The target was a putative N-acetylmuramoyl-L-alanine amidase from Selenomonadales.

Target sequence: MVHIIETNLNFASMLARDSTRRLIIHHTGGSAGDDFSAKELHIIHGGQGWAGIGYHLVIRKDGSVERGRPIWARGAHSVSGNHDSIGIHVCGNFELEETPIAQVESLFGVCADLCRQYGLAPADIIGHRDQDATACPGQELYALLPQIRKQVQQN

Starting binder sequence: QDDAAGDDVLGEFSTEEALRVMIRFAISMYEQNPKKGKMTEEEAIAMLLSMLENFLRNRKFPLRQ

Predicted complex (target, then binder):
């Protein structure tokens, strides 16, 4: 079971999520090596007018997993998926860099735990580009998702 | 138990801390080669100014959901 570092972030009012049908994988999409924390993303998304950080979990470059938006809440990470998904942010830009093994291992652990918790199939683990018109989560990370799904299947 | 922060998402952060984070983010998005379709200098500056305006207004007004 993956350890989640709990944060003490305050949010404006949020809606409860309608259902949980998918895990949607994101990256930052800025400079290679970016390692914004959940607190920093909270400041950024708050500055953009959202209730706070829009992702439910943040996977740091060292593989640490931090709590973002409360798991019950509707996210702010996918225009068409916010109402029925959990958003998982993997720090970096995977158009420009490889995904470190520590992040891959944490992403697998998070996906395995959440699929178990919400009764999801491995196929329900998708990249943001599968849901909306975007390049997110970057080609390198996107290309790893089939392997992550396979590992979750075998878990 | 009293974790009921109001609707002031950014009020617990100092102006300096929030600005430093916002500036770092804007630089990161600009440092993407503009030819890769991320952000021009003008867009990065506009985003930073918008975030600063929202930050200052947020200290007095609720954020949208």
């Amino acid at each position: 079971m993956v350890h989640i570092i709990e944060t003490n972030l305050n949010f404006a009012s949020m809606l409860a999520r309608d259902s949980t049908r998918r895990l949607i994988i994101h990256h930052t999409g800025g400079s290679a090596g970016d390692d914004f924390s959940a607190k920093e993303l909270h400041i950024i998304h708050g500055g953009q007018g959202w209730a706070g950080i829009g992702y439910h979990l943040v996977i740091r470059k060292d593989g640490s997993v931090e709590r973002g938006r409360p798991i019950w809440a509707r996210g702010a990470h996918s225009v068409s998926g916010n109402h029925d998904s959990i958003g998982i942010h993997v720090c970096g830009n995977f158009e420009l860099e490889e995904t470190p093994i520590a992040q891959v291992e944490s992403l697998f652990g998070v996906c395995a735990d959440l699929c178990r918790q919400y009764g999801l199939a491995p196929a329900d683990i998708i990249g943001h580009r599968d849901q909306d018109a975007t390049a997110c989560p970057g080609q390198e990370l996107y290309a790893l998702l089939p392997q992550i799904r396979k590992q979750v299947q075998q878990n | 138990q009293d974790d009921a922060a109001g609707d002031d998402v950014l009020g617990e952060f100092s102006t300096e801390e929030a600005l430093r984070v916002m500036i770092r983010f804007a630089i990161s998005m600009y440092e993407q080669n503009p030819k890769k379709g991320k952000m021009t200098e003008e867009e990065a500056i506009a985003m930073l100014l918008s975030m600063l305006e929202n930050f200052l207004r947020n200290r007095k007004f609720p954020l949208r959901q």

All structures and outcomes here were computed predictions, untested by experiment.

## Candidate 1

It was D7Q+R24E+F25W that came first, and predicted binding worsened. In the binder's first helix, R24 had rested against target F36 and formed a salt bridge with target E40. Glutamate put a negative charge beside that carboxylate, a likely source of repulsion. Binder W25 kept the phenylalanine's contacts with target F36 and I44 and also reached T28, while loop position 7 had no lasting contact either way. The starting design remained the running best.

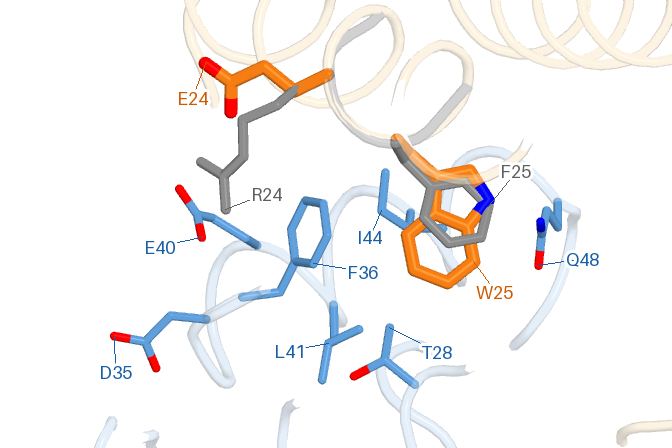
F25W and R24E near target T28, F36, E40 and I44, with old side chains in gray, new ones in orange and target residues in blue. Throughout, dashed lines are the polar contacts of just the one model drawn; the discussion ignores those that don't recur across predictions.

## Candidate 2

When V9P+A18G+E31M was introduced, the modelled complex was tighter, and this became the running best. In the binder's N-terminal loop, V9 had touched target F11, A12, H42 and A51. Proline kept the A51 contact and made a backbone hydrogen bond to H42, its ring perhaps holding the loop in a suitable shape. Binder positions 18 and 31, in the first helix, only grazed target I43 and S31, respectively, before and after. Proline was a plausible contributor, but no candidate isolated it.

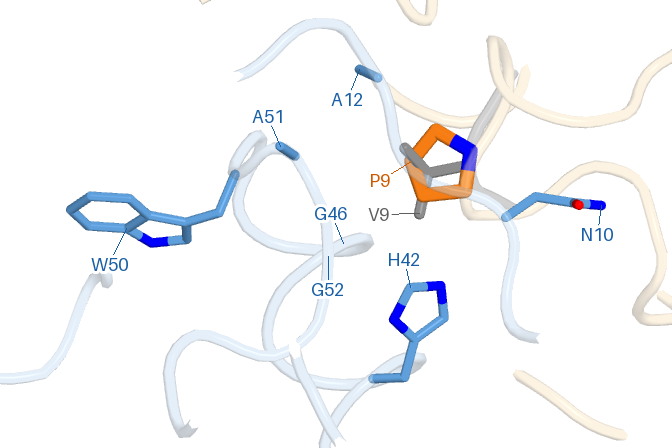
V9P with target N10, A12, H42 and A51.

## Candidate 3

For R24A+F55Y+N58H, the predicted change in binding was a decrease. Binder A24 lost the salt bridge to target E40 and scarcely reached F36. In the binder's second helix, F55 and N58 had both hydrogen-bonded to the backbone of target G47, lying against G47 and G49, respectively. Their replacements only brushed the target, so losses on either helix could have been responsible.

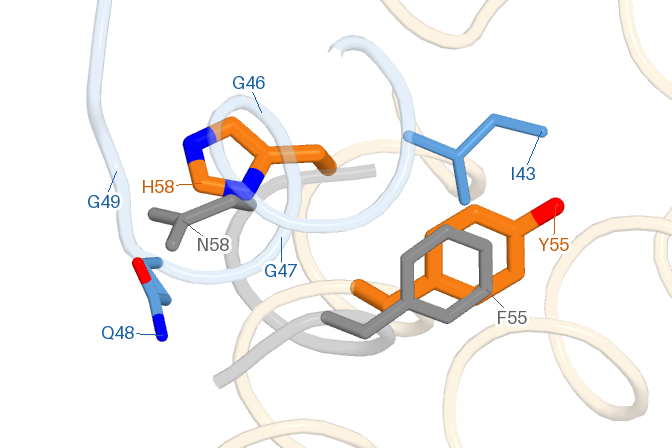
N58H and F55Y beside target I43 and the stretch from G46 to G49.

## Candidate 4

Next came P9G+F13K+N58Q, and predicted binding worsened greatly. Binder F13, in the N-terminal loop, had lain across target K39, H42 and I43. Lysine kept only the K39 contact, bringing like charges together. Binder G9 lost the proline's hold on target H42 and A51, and binder Q58 bonded to the backbone of target G46 instead of G47. The binder shifted and its E17 lost a salt bridge to target K39, consistent with repulsion and a looser loop.

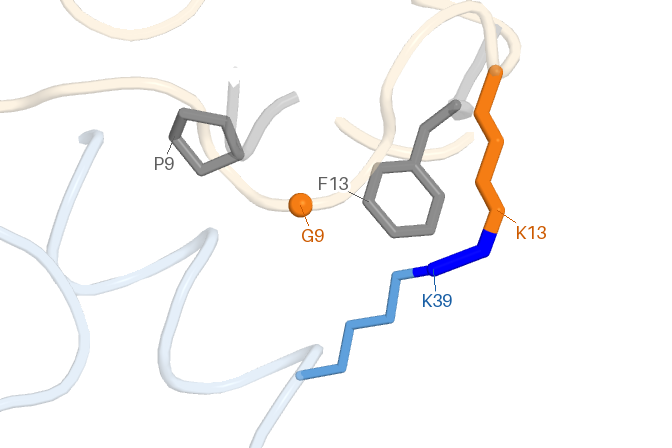
P9G and F13K with target K39, the old binder superimposed on the new pose.

## Candidate 5

With P9A+F25Y+Q32A in place, the computed complex was weaker. Binder A9 had no persistent contact, giving up target H42 and A51. Binder Y25 still met target F36 and I44, and binder A32, in the loop after the first helix, sat against target G30 as glutamine had. Removing the proline therefore seemed the likeliest cause, although a cost from the tyrosine hydroxyl could not be excluded.

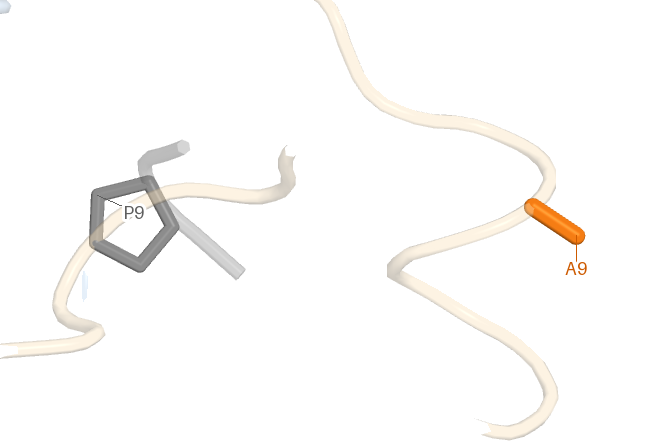
P9A, with the old binder overlaid on the new pose and no target residue near enough to draw.

## Candidate 6

The expected effect of L10R+S28V was a large decrease in binding. S28, in the binder's first helix, had hydrogen-bonded to target S31 and D34. Valine, which has no hydroxyl, touched target G30, D34 and F36 but made none of those bonds. In the binder's loop, L10 had covered target G46 and G47, whereas arginine engaged target N10. The binder moved, and its P9 let go of target H42 and A51.

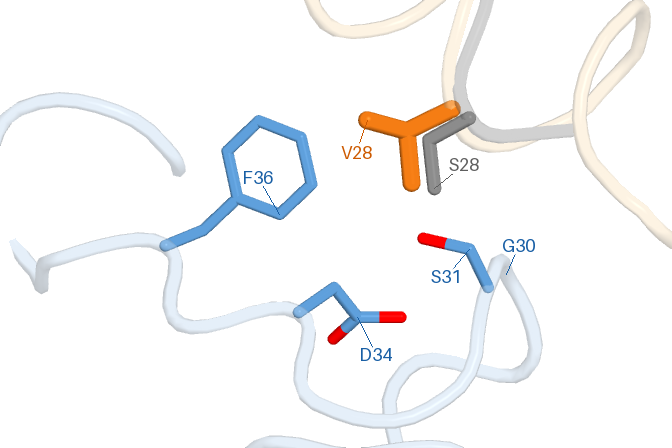
S28V among target G30, S31, D34 and F36.

## Candidate 7

It was E17V+F55Y that followed, and predicted binding worsened sharply. The binder could not be placed reliably, so its new contacts were unknown. Valine removed the first-helix carboxylate that had paired with target K39, which may have been an important anchor. However, F55Y, at the contact with target G47, had also been part of the weaker candidate 3 and could have shared the blame.

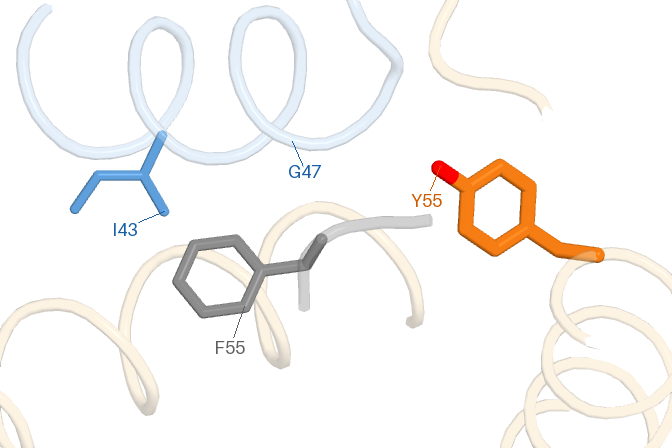
F55Y near target I43 and G47, the variant superimposed on the earlier design's pose.

## Candidate 8

When L10H+N54T was introduced, the predicted complex was weaker. Binder H10 found no stable partner in place of the leucine's contacts with target G46 and G47. Glycines leave the backbone exposed, and a nonpolar side chain may cover such a surface better. In the binder's second helix, N54 had hydrogen-bonded to target Q48, while threonine merely skimmed target G47.

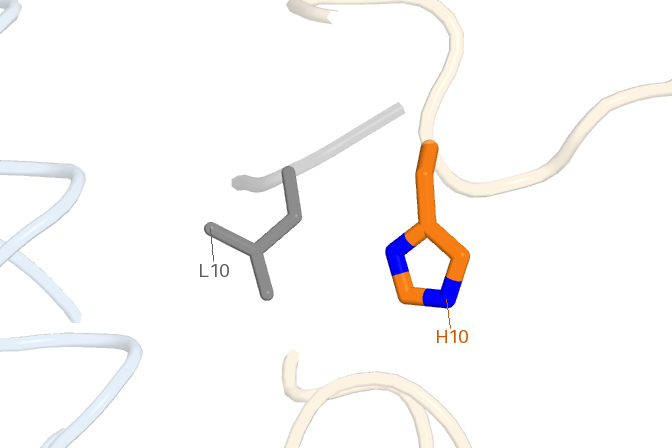
L10H, with the old binder aligned to the new pose and no target residue within drawing distance.

## Candidate 9

For S28G+F55I, computed binding showed a large decrease. Binder G28 lost the serine's hydrogen bonds to target S31 and D34, including those made through its backbone, and glycine may also have loosened the helix. Binder I55 no longer held target G47. Both replacements of S28 had thus accompanied large losses, which suggested that the serine mattered, though neither was made alone.

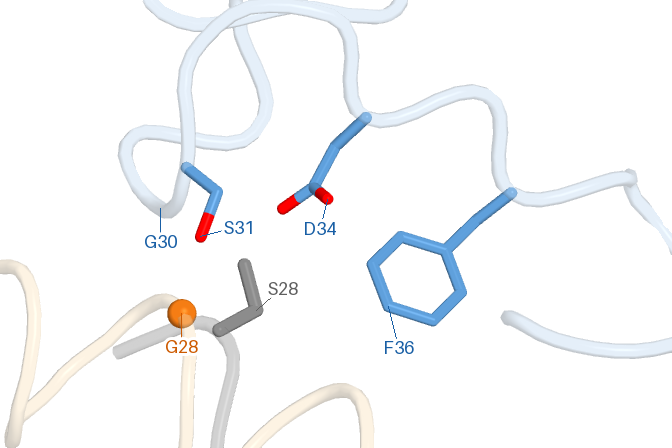
S28G beside target G30, S31, D34 and F36.

## Candidate 10

The substitutions examined next were A5H+E17D+F25V, and predicted binding became far worse. No dependable binding arrangement emerged, leaving only the old contacts to reason from. Aspartate kept the charge at binder position 17 but may have been too short to reach target K39. Valine at binder position 25 offered much less surface to target F36 and I44. Binder A5, near the N-terminus, had hardly touched target N10.

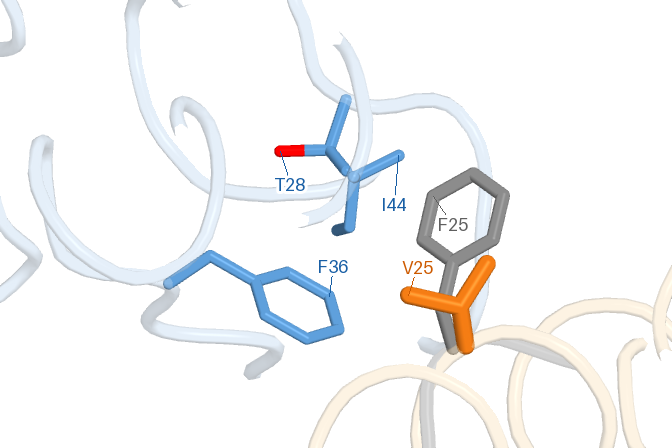
F25V with target T28, F36 and I44.

## Candidate 11

Once D7K+Q32A was introduced, the modelled complex was tighter, and it became the running best. Binder D7 had by now acquired a main-chain hydrogen bond with target F11. Lysine kept it, extended the backbone pairing to target A12 and leaned on target N10, without forming a salt bridge. Binder A32 preserved the contact with target G30. The new contacts pointed toward D7K, but the two substitutions were not separated.

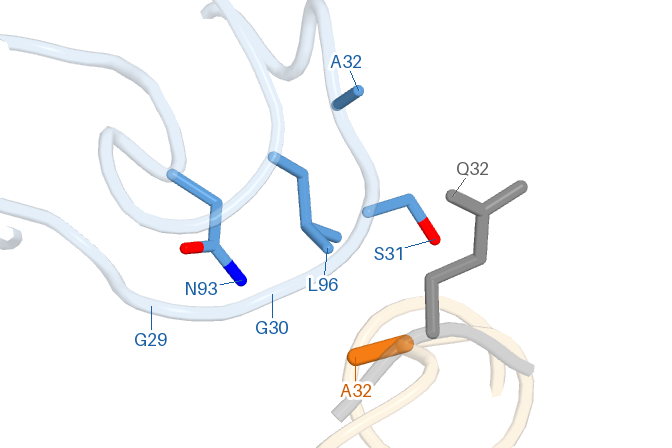
Q32A near target G29, G30, S31, N93 and L96.

## Candidate 12

The predicted change for A4G+A5D+E12Q was a decrease in binding. Binder G4 and D5 only grazed target S13. In the same loop, binder E12 had hydrogen-bonded to target N10, whereas glutamine bonded to the backbone of target N8 and N10 and lay against L9 and N10. Losses elsewhere, including the bond from binder N54 to target Q48, may have outweighed that local gain.

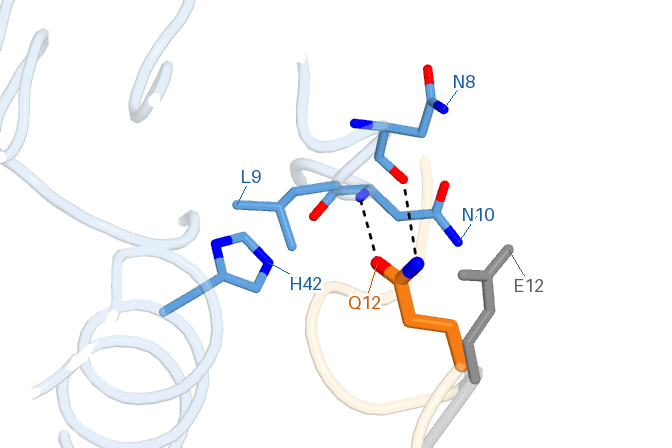
E12Q with target N8, L9, N10 and H42.

## Candidate 13

It was then the turn of A4V+R64W, and predicted binding worsened. In the binder's C-terminal tail, R64 had made a backbone hydrogen bond to target S13, while tryptophan had no lasting contact. Because the bond came from the main chain, the side chain may have acted by positioning the tail. Binder position 4 went from no stable contact to a slight touch on target S13.

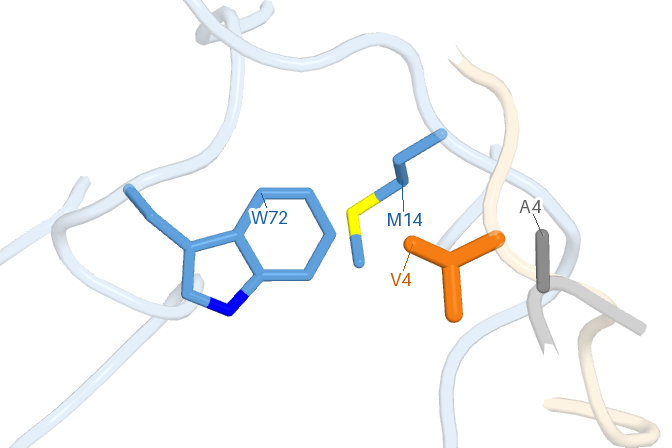
A4V with target M14 and W72.

## Candidate 14

When A4G+F13Y+M29Q was introduced, the computed complex was weaker. Binder G4 gained a backbone hydrogen bond to target S13, but binder Y13 lost target H42 while keeping K39 and I43. M29, in the binder's first helix, had covered target G29 and G30, which glutamine only skimmed. Added polarity at either nonpolar contact could have explained the decline.

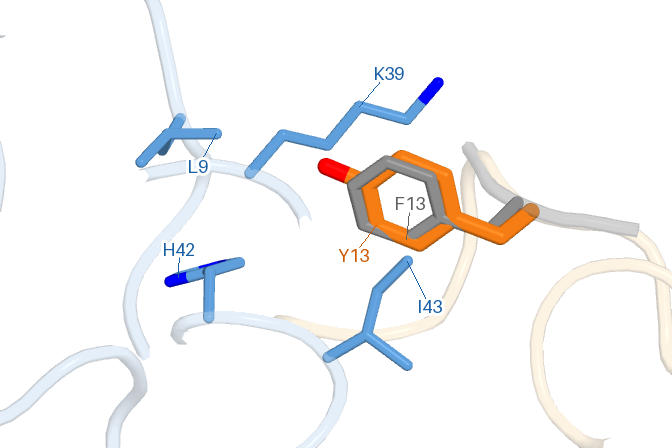
F13Y beside target L9, K39, H42 and I43.

## Candidate 15

For R24Y+I27L+N54G, the expected change was a steep decrease in binding. Binder Y24 stayed against target F36 but exchanged the E40 salt bridge for a hydrogen bond to target D34. Binder G54 lost its hold on target Q48 and may have destabilized the second helix. In the binder's first helix, I27L gave up only a marginal contact with target S31. Every replacement of binder R24 had removed the salt bridge and fared worse, always alongside other substitutions.

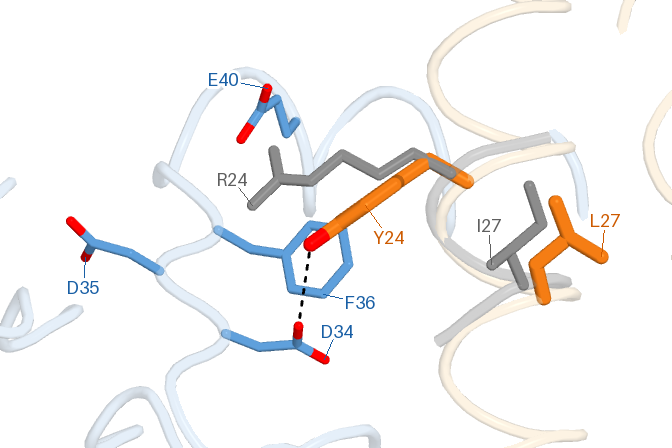
R24Y and I27L near target D34, D35, F36 and E40.

## Candidate 16

Then came L10P+M29Q, and predicted binding worsened greatly. Binder P10 left target G46 and G47 for a backbone hydrogen bond to target N10, and binder Q29 again scarcely met target G29 and G30. The binder shifted, its G6 releasing target S13 and its K7 releasing target N10 and F11. A second proline directly after binder P9 probably forced the loop onto a different path.

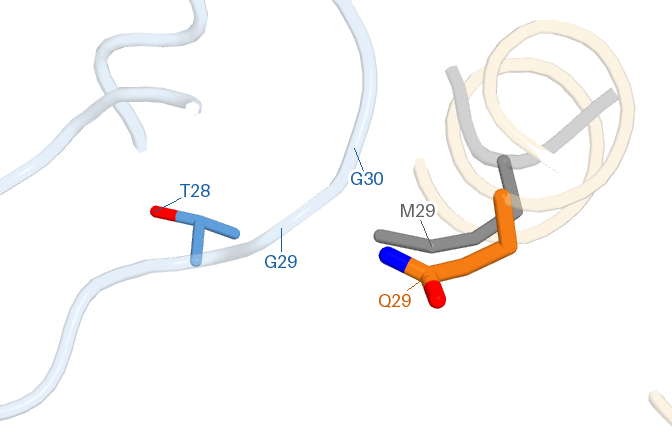
M29Q beside target T28, G29 and G30.

## The resulting design

The overall best was candidate 11, which carried D7K+V9P+A18G+E31M+Q32A relative to the start. It was predicted to bind far better than the starting design, with a confidently modelled interface.

Final binder sequence: QDDAAGKDPLGEFSTEEGLRVMIRFAISMYMANPKKGKMTEEEAIAMLLSMLENFLRNRKFPLRQ

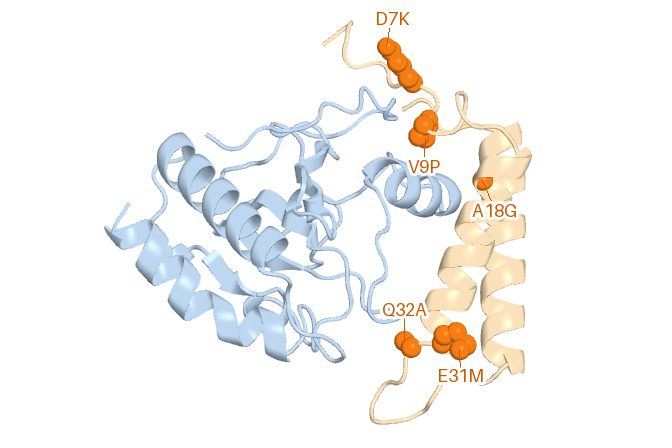
The whole final complex, with the target in pale blue, the binder in pale orange and side chains that differ from the start as orange spheres.

## What the target wanted

Since substitutions always came in groups, preferences at single positions remained inferences. On the binder's first helix, the predictions favored a nonpolar patch of V21, M22 and F25 over target F36, I43 and I44. Complementary charges flanked it, with binder E17 meeting target K39 and binder R24 meeting target E40. Further along, they favored the small hydroxyl side chain of binder S28 at target S31 and D34, and a nonpolar binder M29 over target G29 and G30.

In the binder's N-terminal loop, the predictions favored K7 pairing with the backbone of target F11 and A12, a rigid P9 at target H42 and A51, a nonpolar L10 over target G46 and G47, and the plain aromatic ring of F13 across target K39, H42 and I43. The binder's second helix added the amides of N54 and N58 and an aromatic F55 around target G47 and Q48, while binder R64 reached target S13 through its backbone.

The predictions disfavored like charges beside target K39 or E40, loss of the hydroxyl at binder position 28, and more polar replacements at binder positions 10, 13, 25 and 29. They also disfavored removing the binder's proline at position 9 or adding another beside it.